Substitutions in an antibody Fv against a Salmonella enterica fimbrial protein

The site on this Salmonella enterica fimbrial protein posed a problem of mixed chemistry. Its loops and strands placed charged and amide side chains beside hydrophobic ones, so an antibody had to cover nonpolar surface while finding partners for the polar groups it buried. All structures were models, and effects on binding were predicted from those interfaces rather than measured.

Target sequence: MMRNLKYKSCFWLWLLICSGAVLPASAADLQVQVSNPRPTCEISFDGKDSLTYPIGTIARNSVMKHMPFTLRIDCKGTSAVKTALTARNVTGSLQGGDDSVMMLVEGQTVANAPMLWLEKSNNQRVKLTGLQSDAFCSRNDTSDSVPNICQLKPVTSVAPNSPTGNIAVTVLFDIFYT

Starting Fv: VH: QVQLQESGPGLVAPSQSLSITCTVSGFSLTSYAVNWVRQPPGKGLEWLGMIIEDDEKFYNSALKSRLSISKDNSKSQVFLKMNSLHTDDTARYYCAREDGSGFDYWGQGTTVTVSS VL: DIVLTQSPASLSASVGETVTITCRASGNILNHLAWYQQKQGKSPQLLVYYASNLADGVPSRFSGSGSGTQYSLKINSLQPDDFGSYYCQHSYLAPYTFGGGTKLEIK

Folding the sequences together gives this model.
């Protein structure tokens, strides 16, 4: 039950109607970095160069699935290129068999911090190793008319004794050319 | 140094209430969670519940209706109350500090016997 | 509730041997697993947290491993002081639970 959310910004949004609800929550952001080592292909995040996914408020003692986001590979030229994605955490600590990351709390590594992982459309988790052997979302025929489109679902897990505060993690996505 | 010590009634009759106090030193209850754990004679450990630094509480699902945990930060005390005692509640009761990494410090425990 | 199943329930071993105790969780607990040692008549003591991190003062002959639903505690070169009971415990979501325990006895 997700009833115990802590106030984060009650004054600004609820100045007149702050009805005494307790909001035991931490605000969280997933920062997405992309790398494009080959100028003939580019990654975009939800159709933009914007690299911030606002997860929003998450509560202690919860596991929450968040709205999917889209990574899109567009390549120049009419020739088909085999493309895939790799991902690795830039911040936070990789955990759980390399498929989940302990997020930063107030910009710091702290014990028992909230965890994040990314689920593919088949509900399997992305390995956040950056290794080619852990590549995902493969497409054999990426070209100027055929994009490679990958949907990922962020999932957060917050233990009962997890610290509160502003939560963030940065994940870097690279194009892997097979 | 970090210490926890439980103080309880020893012998209690069935249907009565149990009150145990955990007195802590060497750390602040505004910075650490405290967990309650019991162990019946010859048996394993059973988690009872916890209180977090901001007073949020969680309880063992089977015992939730009979348990209440509270604290007094200024006195460095955590309180466990259990109502409607049964003889099966006979156990050694522990309090333990959690820093989010595990229960790193435990009290010595206090034995509570529920018997008529 | 997450159920932790420890195996074996009891184990006899000699000083100098290496033993392994396992803990299987009924769901993924994301390495939120701790191991405790309890000697007869004493309070439990933390050995391992987050599946693989040794608590302060714990000898390096102890090691934890695992992920997901399967975890292990390994004790290399058993010493006389290592005999007692061992418990796994998860802190993934409330309620927390303990495994049933493993009694390690001298052969």
């Amino acid at each position: 039950m997700m009833r115990n959310l802590k106030y984060k910004s009650c004054f600004w949004l609820w100045l007149l109607i702050c009805s005494g609800a307790v909001l035991p929550a931490s605000a969280a952001d997933l920062q997405v970095q992309v790398s494009n080592p080959r100028p003939t292909c580019e990654i975009s995040f939800d159709g933009k160069d914007s690299l911030t996914y606002p997860i929003g408020t998450i509560a202690r003692n919860s596991v929450m699935k968040h709205m999917p986001f889209t990574l899109r590979i567009d390549c120049k030229g009419t020739s088909a290129v085999k493309t895939a994605l790799t991902a690795r955490n830039v911040t936070g600590s990789l955990q759980g068999g390399d498929d989940s990351v302990m997020m930063l709390v107030e910009g710091q590594t702290v014990a028992n911090a909230p965890m994040l992982w990314l689920e593919k459309s088949n509900n399997q988790r992305v390995k956040l190793t950056g290794l080619q052997s852990d590549a995902f979302c493969s497409r054999n025929d990426t070209s100027d008319s055929v994009p490679n489109i990958c949907q990922l679902k962020p999932v957060t897990s917050v233990a009962p004794n997890s610290p509160t505060g502003n939560i963030a993690v940065t994940v870097l996505f690279d194009i892997f050319y097979t | 140094q970090v210490q926890l010590q439980e103080s309880g009634p020893g012998l209690v009759a069935p249907s009565q209430s149990l009150s145990i106090t955990c007195t802590v030193s060497g750390f602040s209850l505004t910075s650490y969670a405290v967990n309650w754990v019991r162990q019946p004679p010859g048996k394993g450990l059973e988690w009872l519940g916890m209180i977090i630094e901001d007073d949020e509480k969680f309880y063992n699902s089977a015992l939730k209706s009979r348990l209440s945990i509270s604290k007094d930060n200024s006195k460095s005390q955590v309180f466990l109350k259990m109502n409607s005692l049964h003889t099966d509640d006979t156990a050694r009761y522990y309090c333990a500090r959690e820093d989010g990494s595990g229960f790193d410090y435990w009290g010595q425990g206090t034995t509570v016997t529920v018997s008529s | 509730d997450i159920v932790l199943t420890q195996s074996p329930a009891s184990l006899s071993a000699s000083v100098g041997e290496t033993v392994t105790i396992t803990c299987r969780a009924s769901g993924n607990i994301l390495n939120h697993l701790a191991w405790y040692q309890q000697k007869q008549g004493k309070s439990p003591q933390l050995l391992v947290y987050y599946a693989s991190n040794l608590a302060d003062g714990v000898p390096s002959r102890f090691s934890g491993s695992g992920s997901g639903t399967q975890y292990s505690l390994k004790i290399n070169s058993l010493q006389p002081d290592d005999f007692g009971s061992y418990y796994c415990q998860h802190s993934y979501l409330a309620p927390y639970t303990f495994g049933g325990g493993t009694k390690l006895e001298i052969k």

Residues were numbered sequentially along each chain, not by an antibody convention. Initially, heavy-chain E53 and D54 formed salt bridges with target R60, and heavy-chain F58 and light-chain Y96 lay against target P160. Light-chain L93 covered target N61, S62 and V63, while light-chain L30 met target W117. Each round was compared with the template, the best design up to that point.

Round 1. Heavy-chain A33D with light-chain L30I and Y50S was predicted to be neutral. In CDR-H1, D33 turned a faint contact with target N161 into a hydrogen bond, and heavy-chain E98 bonded to the same residue. In CDR-L1, I30 kept target W117 and added Q95, S100 and M115. The small serine in CDR-L2, however, gave up the tyrosine's contacts with target M102 and N112. Gains and losses may have cancelled, and the template was unchanged.

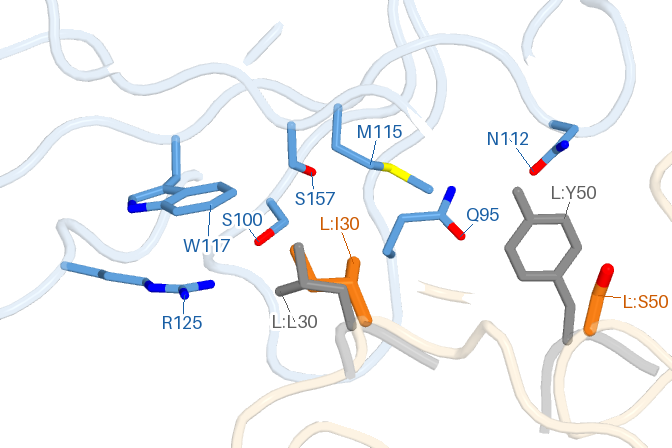
Light-chain L30I and Y50S near target N112, M115 and W117, with old side chains gray, new ones orange and target residues blue. In every panel, a dashed line is a polar contact in that particular model; a bond that most other predictions lack is treated as absent in the text.

Round 2. Heavy-chain S101T with light-chain L30F and Y92R underperformed in silico. The larger F30 reached target M115 and R125 as well as W117, while T101 in CDR-H3 and R92 in CDR-L3 only grazed the target, like their predecessors. Heavy-chain E98 lost its packing against target N161. These contacts did not clearly explain the decline, and nothing was kept.

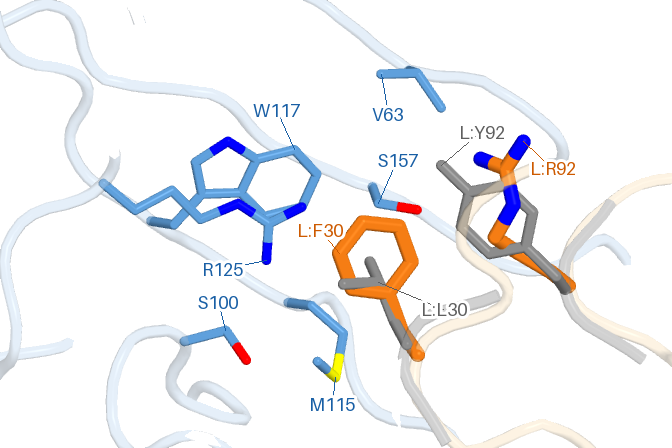
Light-chain L30F and Y92R with target V63, M115, W117 and R125.

Round 3. With heavy-chain E53V and light-chain L30G and N31G, the Fv was predicted to bind far more weakly. It could not be placed reliably on the target. Valine removed an acid that had paired with target R60, and G30 had no side chain to cover target W117. Adjacent glycines may also have loosened CDR-L1. The effects could not be separated, and the set was dropped.

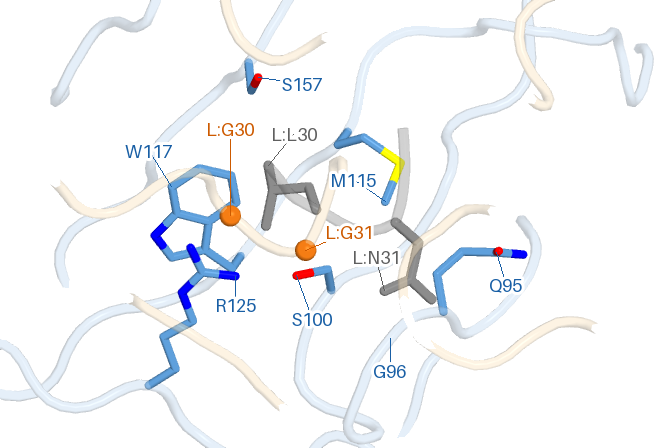
Light-chain L30G and N31G with target Q95, G96, M115 and W117.

Round 4. Heavy-chain A33D with light-chain N31T, H32K and S91D was predicted to bind better. Heavy-chain D33 and E98 again hydrogen-bonded to target N161, whose amide can donate to carboxylates. In CDR-L1, the long, flexible K32 bonded to target N112, which histidine had only brushed. T31 was marginal, and D91 in CDR-L3 had no lasting target partner. Heavy-chain M50 also settled against target P160, and light-chain L30 against target M115. No single substitution could be credited, and all four entered the template.

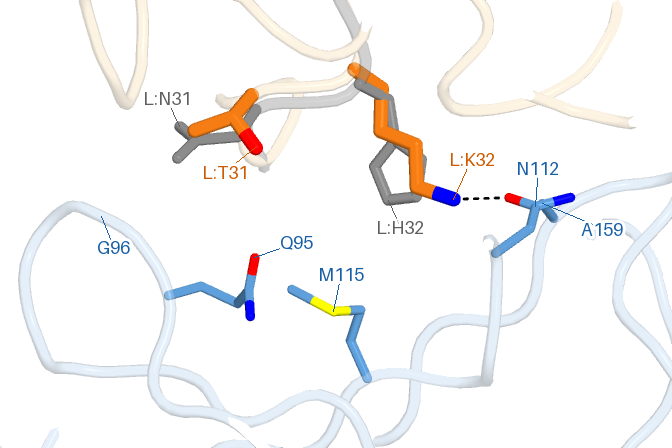
Light-chain H32K and N31T with target Q95, G96, N112 and M115.

Round 5. Light-chain N28D left predicted binding essentially unchanged. The new CDR-L1 aspartate formed a salt bridge with target R125, which asparagine had scarcely reached. An ion pair at the rim may have gained little over contact with water. N28 stayed.

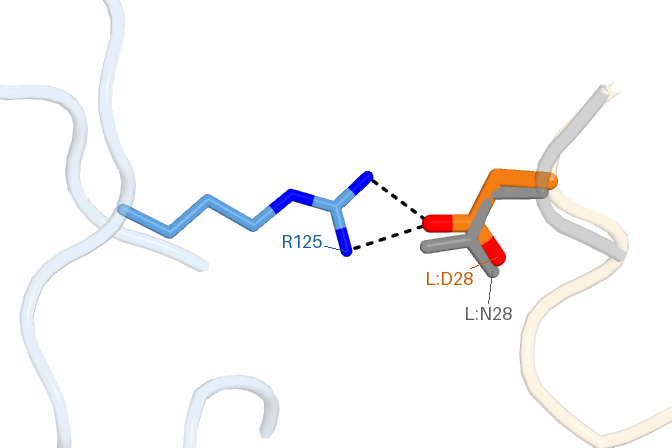
Light-chain N28D beside target R125.

Round 6. Light-chain Y50G was predicted to be neutral. In this template the tyrosine only skimmed target M102, and glycine made no persistent contact. The ring apparently contributed little here, although the template retained it.

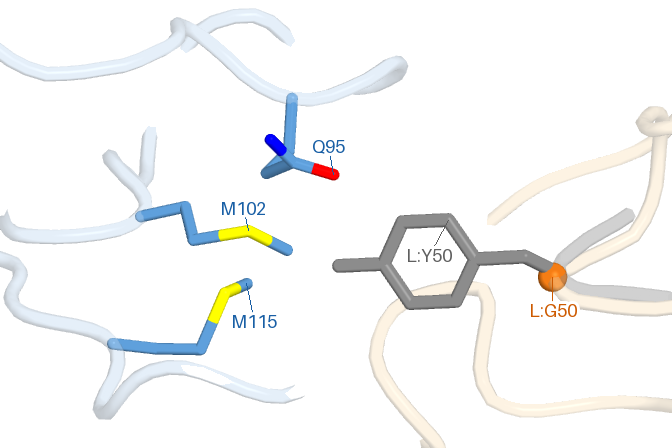
Light-chain Y50G with target Q95, M102 and M115.

Round 7. Light-chain L30I, on its own, was predicted to bind more tightly. Both isomers rested against target M115 and W117, and heavy-chain I52 actually lost contact with target R60, so the contacts did not account for the gain. The β-branched isoleucine may have fitted this hydrophobic patch more closely or steadied the loop. It was carried forward.

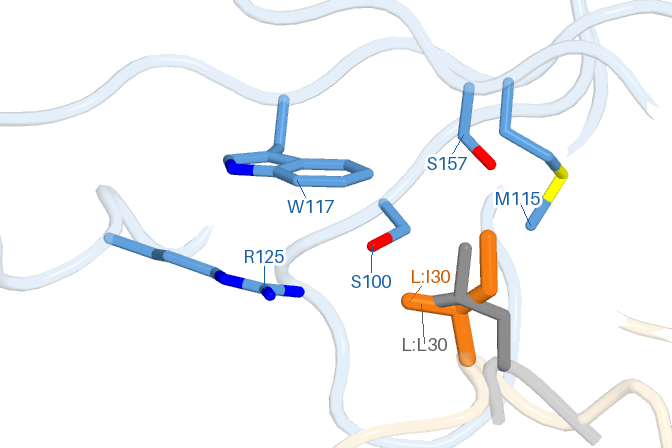
Light-chain L30I with target S100, M115 and W117.

Round 8. Light-chain K32Q was expected to hurt binding. Glutamine, shorter and uncharged, lost the hydrogen bond to target N112 and only touched N112 and M115 lightly. This suggested that lysine's reach and charged donor group suited the position, as neither histidine nor glutamine had made that bond. K32 remained.

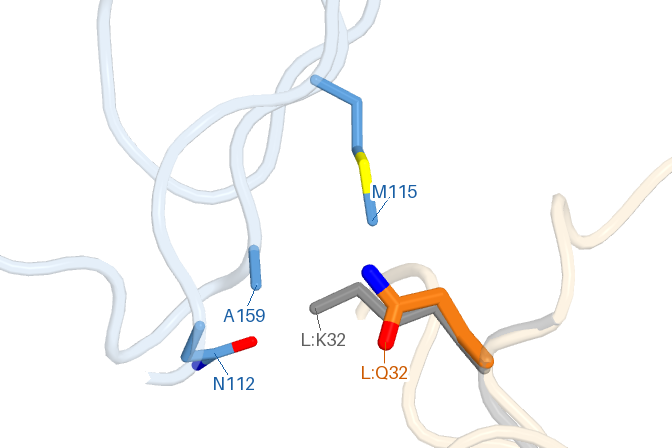
Light-chain K32Q with target N112, M115 and A159.

Round 9. Heavy-chain E56S and G100A with light-chain T31Y and Y92Q were predicted to bind worse. Y31 added hydrogen bonds to target D99 and the G97 backbone, and A100 in CDR-H3 met target A111. Q92 traded packing against target V63 for a hydrogen bond to S157, while S56 in CDR-H2 lost a faint contact with target R60. Light-chain I30 also slipped off target M115, and light-chain S67 off target G96. The new polar bonds may not have repaid the lost packing, and none of the substitutions was adopted.

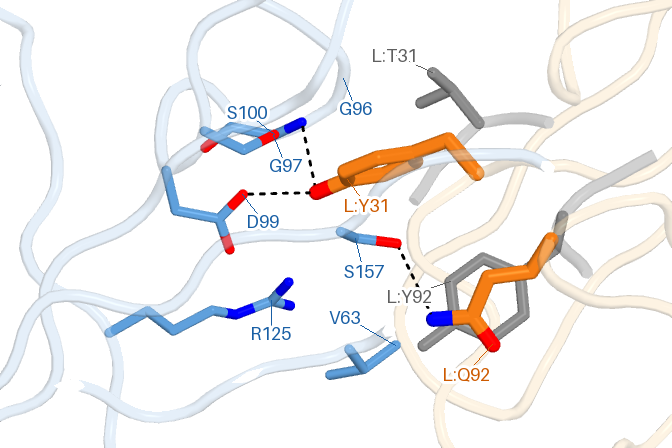
Light-chain T31Y and Y92Q with target V63, G96, G97, D99 and S157.

Round 10. Heavy-chain D55L and D99W with light-chain I30R and Y50L were predicted to be strongly deleterious. No dependable binding mode emerged. Arginine put a charge where isoleucine had covered target M115 and W117, and leucine replaced a tyrosine that in this template bonded to the target N112 backbone. The two aspartates had made little or no target contact, though a bulky tryptophan could have crowded CDR-H3. The cause remained unresolved, and the template stood.

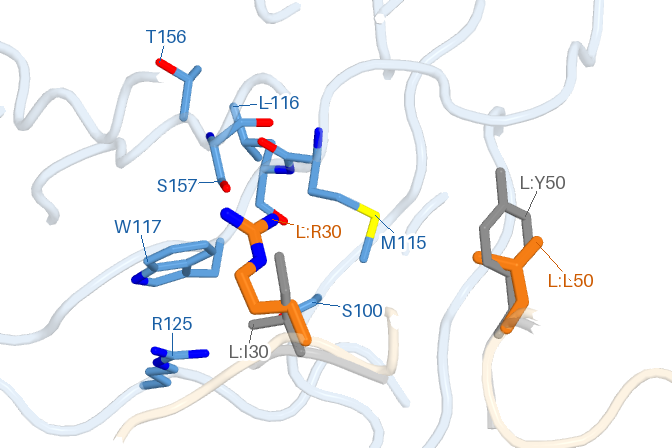
Light-chain I30R and Y50L, overlaid on the template's pose, with target M115, W117 and R125.

Round 11. Heavy-chain D33Q, I52R and E56Y with light-chain N28W underperformed by a wide margin in silico. The complex was too uncertain for new contacts to be assigned. D33 had bonded to target N161, with CDR-H2 residue I52 nestled against the same asparagine. The substitutions removed two acids and added an arginine near target R60, plausibly making that region repulsive, while W28 added bulk near target R125. All were discarded.

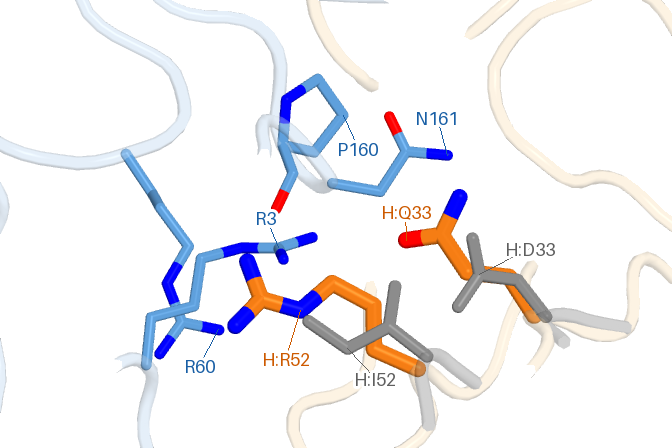
Heavy-chain I52R and D33Q, overlaid on the template's pose, with target R60, P160 and N161.

Round 12. Heavy-chain I52L and D54I with light-chain Y96V were predicted to bind much worse. The Fv found no convincing position on the target. I54 could not reproduce the CDR-H2 salt bridge to target R60, and V96 lacked the CDR-L3 ring that had lain against target P160. Either loss seemed a likelier cause than the conservative change at heavy-chain 52. The template was kept.

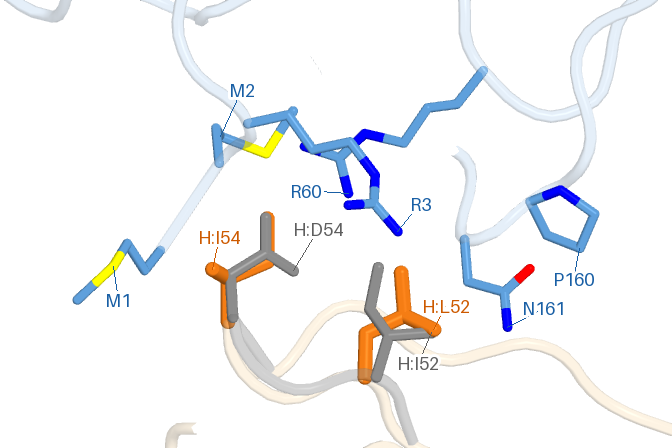
Heavy-chain D54I and I52L, overlaid on the template's pose, with target R60, P160 and N161.

Round 13. Heavy-chain I52L, E53K and S101I together outperformed the template in silico. L52 kept target N161 and also reached R60, against which heavy-chain E56 now rested. E53 had paired with target R3 rather than R60 in the template, and K53 had no stable partner, so this acid appeared dispensable. I101, like serine, only brushed target A111. Better enclosure of target R60 was a plausible but unisolated reason for the gain, and all three were carried forward.

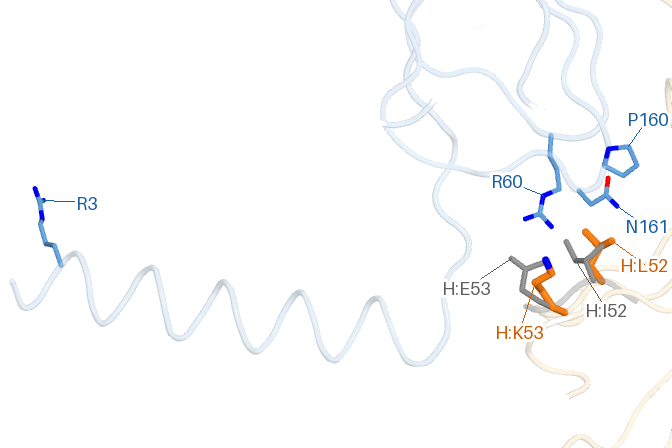
Heavy-chain I52L and E53K with target R3, R60, P160 and N161.

Round 14. Heavy-chain D54H alone was predicted to weaken binding sharply. Histidine could not supply the negative charge that had paired with target R60, and no trustworthy complex was obtained. Together with round 12, this pointed to the salt bridge as an anchor. D54 was retained.

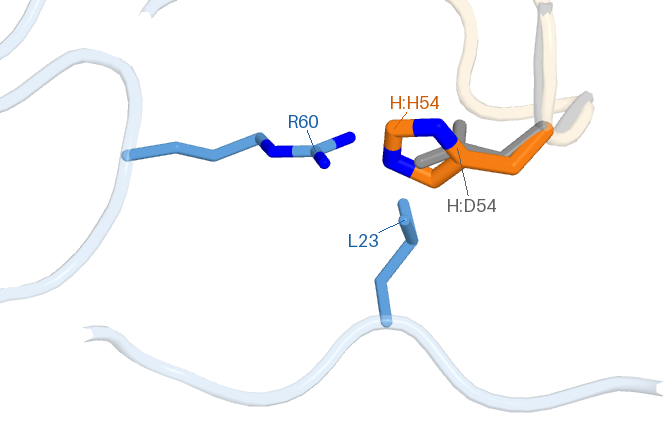
Heavy-chain D54H, overlaid on the template's pose, with target L23 and R60.

Round 15. Heavy-chain L52F with light-chain Y50D and Y96S was expected to hurt greatly. The binding geometry was again uncertain. Phenylalanine may have been too bulky where leucine met target R60 and N161. D50 replaced a ring that had contacted target M102 and N112, and S96 removed the one against target P160. Blame could not be assigned, and the set was rejected.

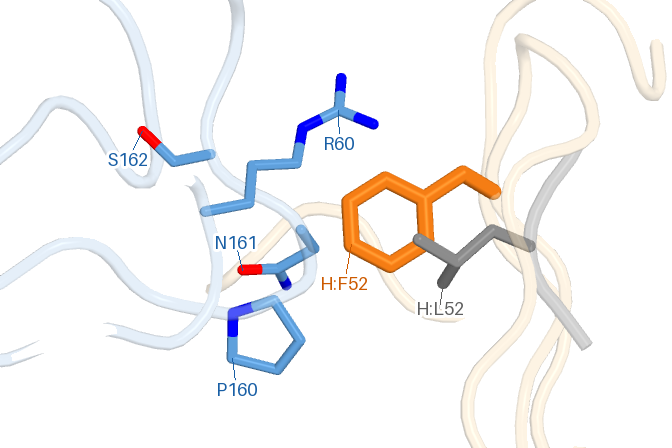
Heavy-chain L52F with target R60, P160, N161 and S162.

The best design overall came from round 13 and was predicted to bind far better than the start, with a confidently modelled interface. It carried heavy-chain A33D, I52L, E53K and S101I and light-chain L30I, N31T, H32K and S91D.

Final Fv: VH: QVQLQESGPGLVAPSQSLSITCTVSGFSLTSYDVNWVRQPPGKGLEWLGMILKDDEKFYNSALKSRLSISKDNSKSQVFLKMNSLHTDDTARYYCAREDGIGFDYWGQGTTVTVSS VL: DIVLTQSPASLSASVGETVTITCRASGNIITKLAWYQQKQGKSPQLLVYYASNLADGVPSRFSGSGSGTQYSLKINSLQPDDFGSYYCQHDYLAPYTFGGGTKLEIK

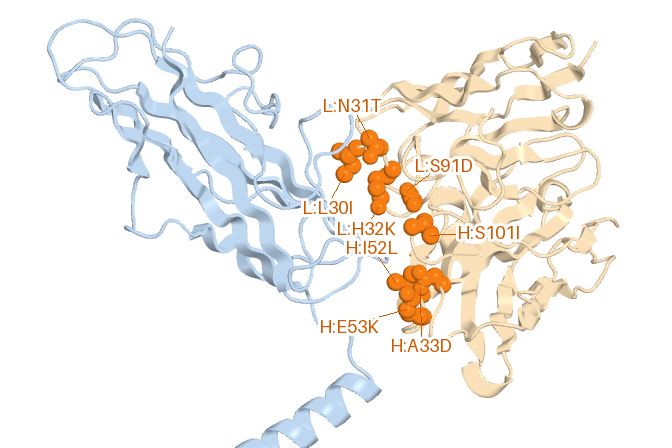
The final complex, with the target pale blue, the Fv pale orange and side chains differing from the start as orange spheres.

The predictions most clearly favored an aspartate at heavy-chain 54 for target R60, a lysine at light-chain 32 for target N112, and an isoleucine at light-chain 30 for target M115 and W117. Each was supported by a single substitution.

With less direct support, they favored acids at heavy-chain 33 and 98 for target N161, and an aliphatic heavy-chain 52 and acidic heavy-chain 56 beside target R60. Heavy-chain M50 and F58 and light-chain Y96 surrounded target P160, while light-chain Y92, L93 and A94 covered the target N61–V63 strand.

The predictions argued against removing the heavy-chain 54 charge or replacing light-chain K32 with glutamine. Sets that shrank light-chain Y96, enlarged heavy-chain 52, or put glycine or arginine at light-chain 30 also fared badly, although those substitutions were never isolated. Extra polar contacts at the rim brought no evident predicted benefit.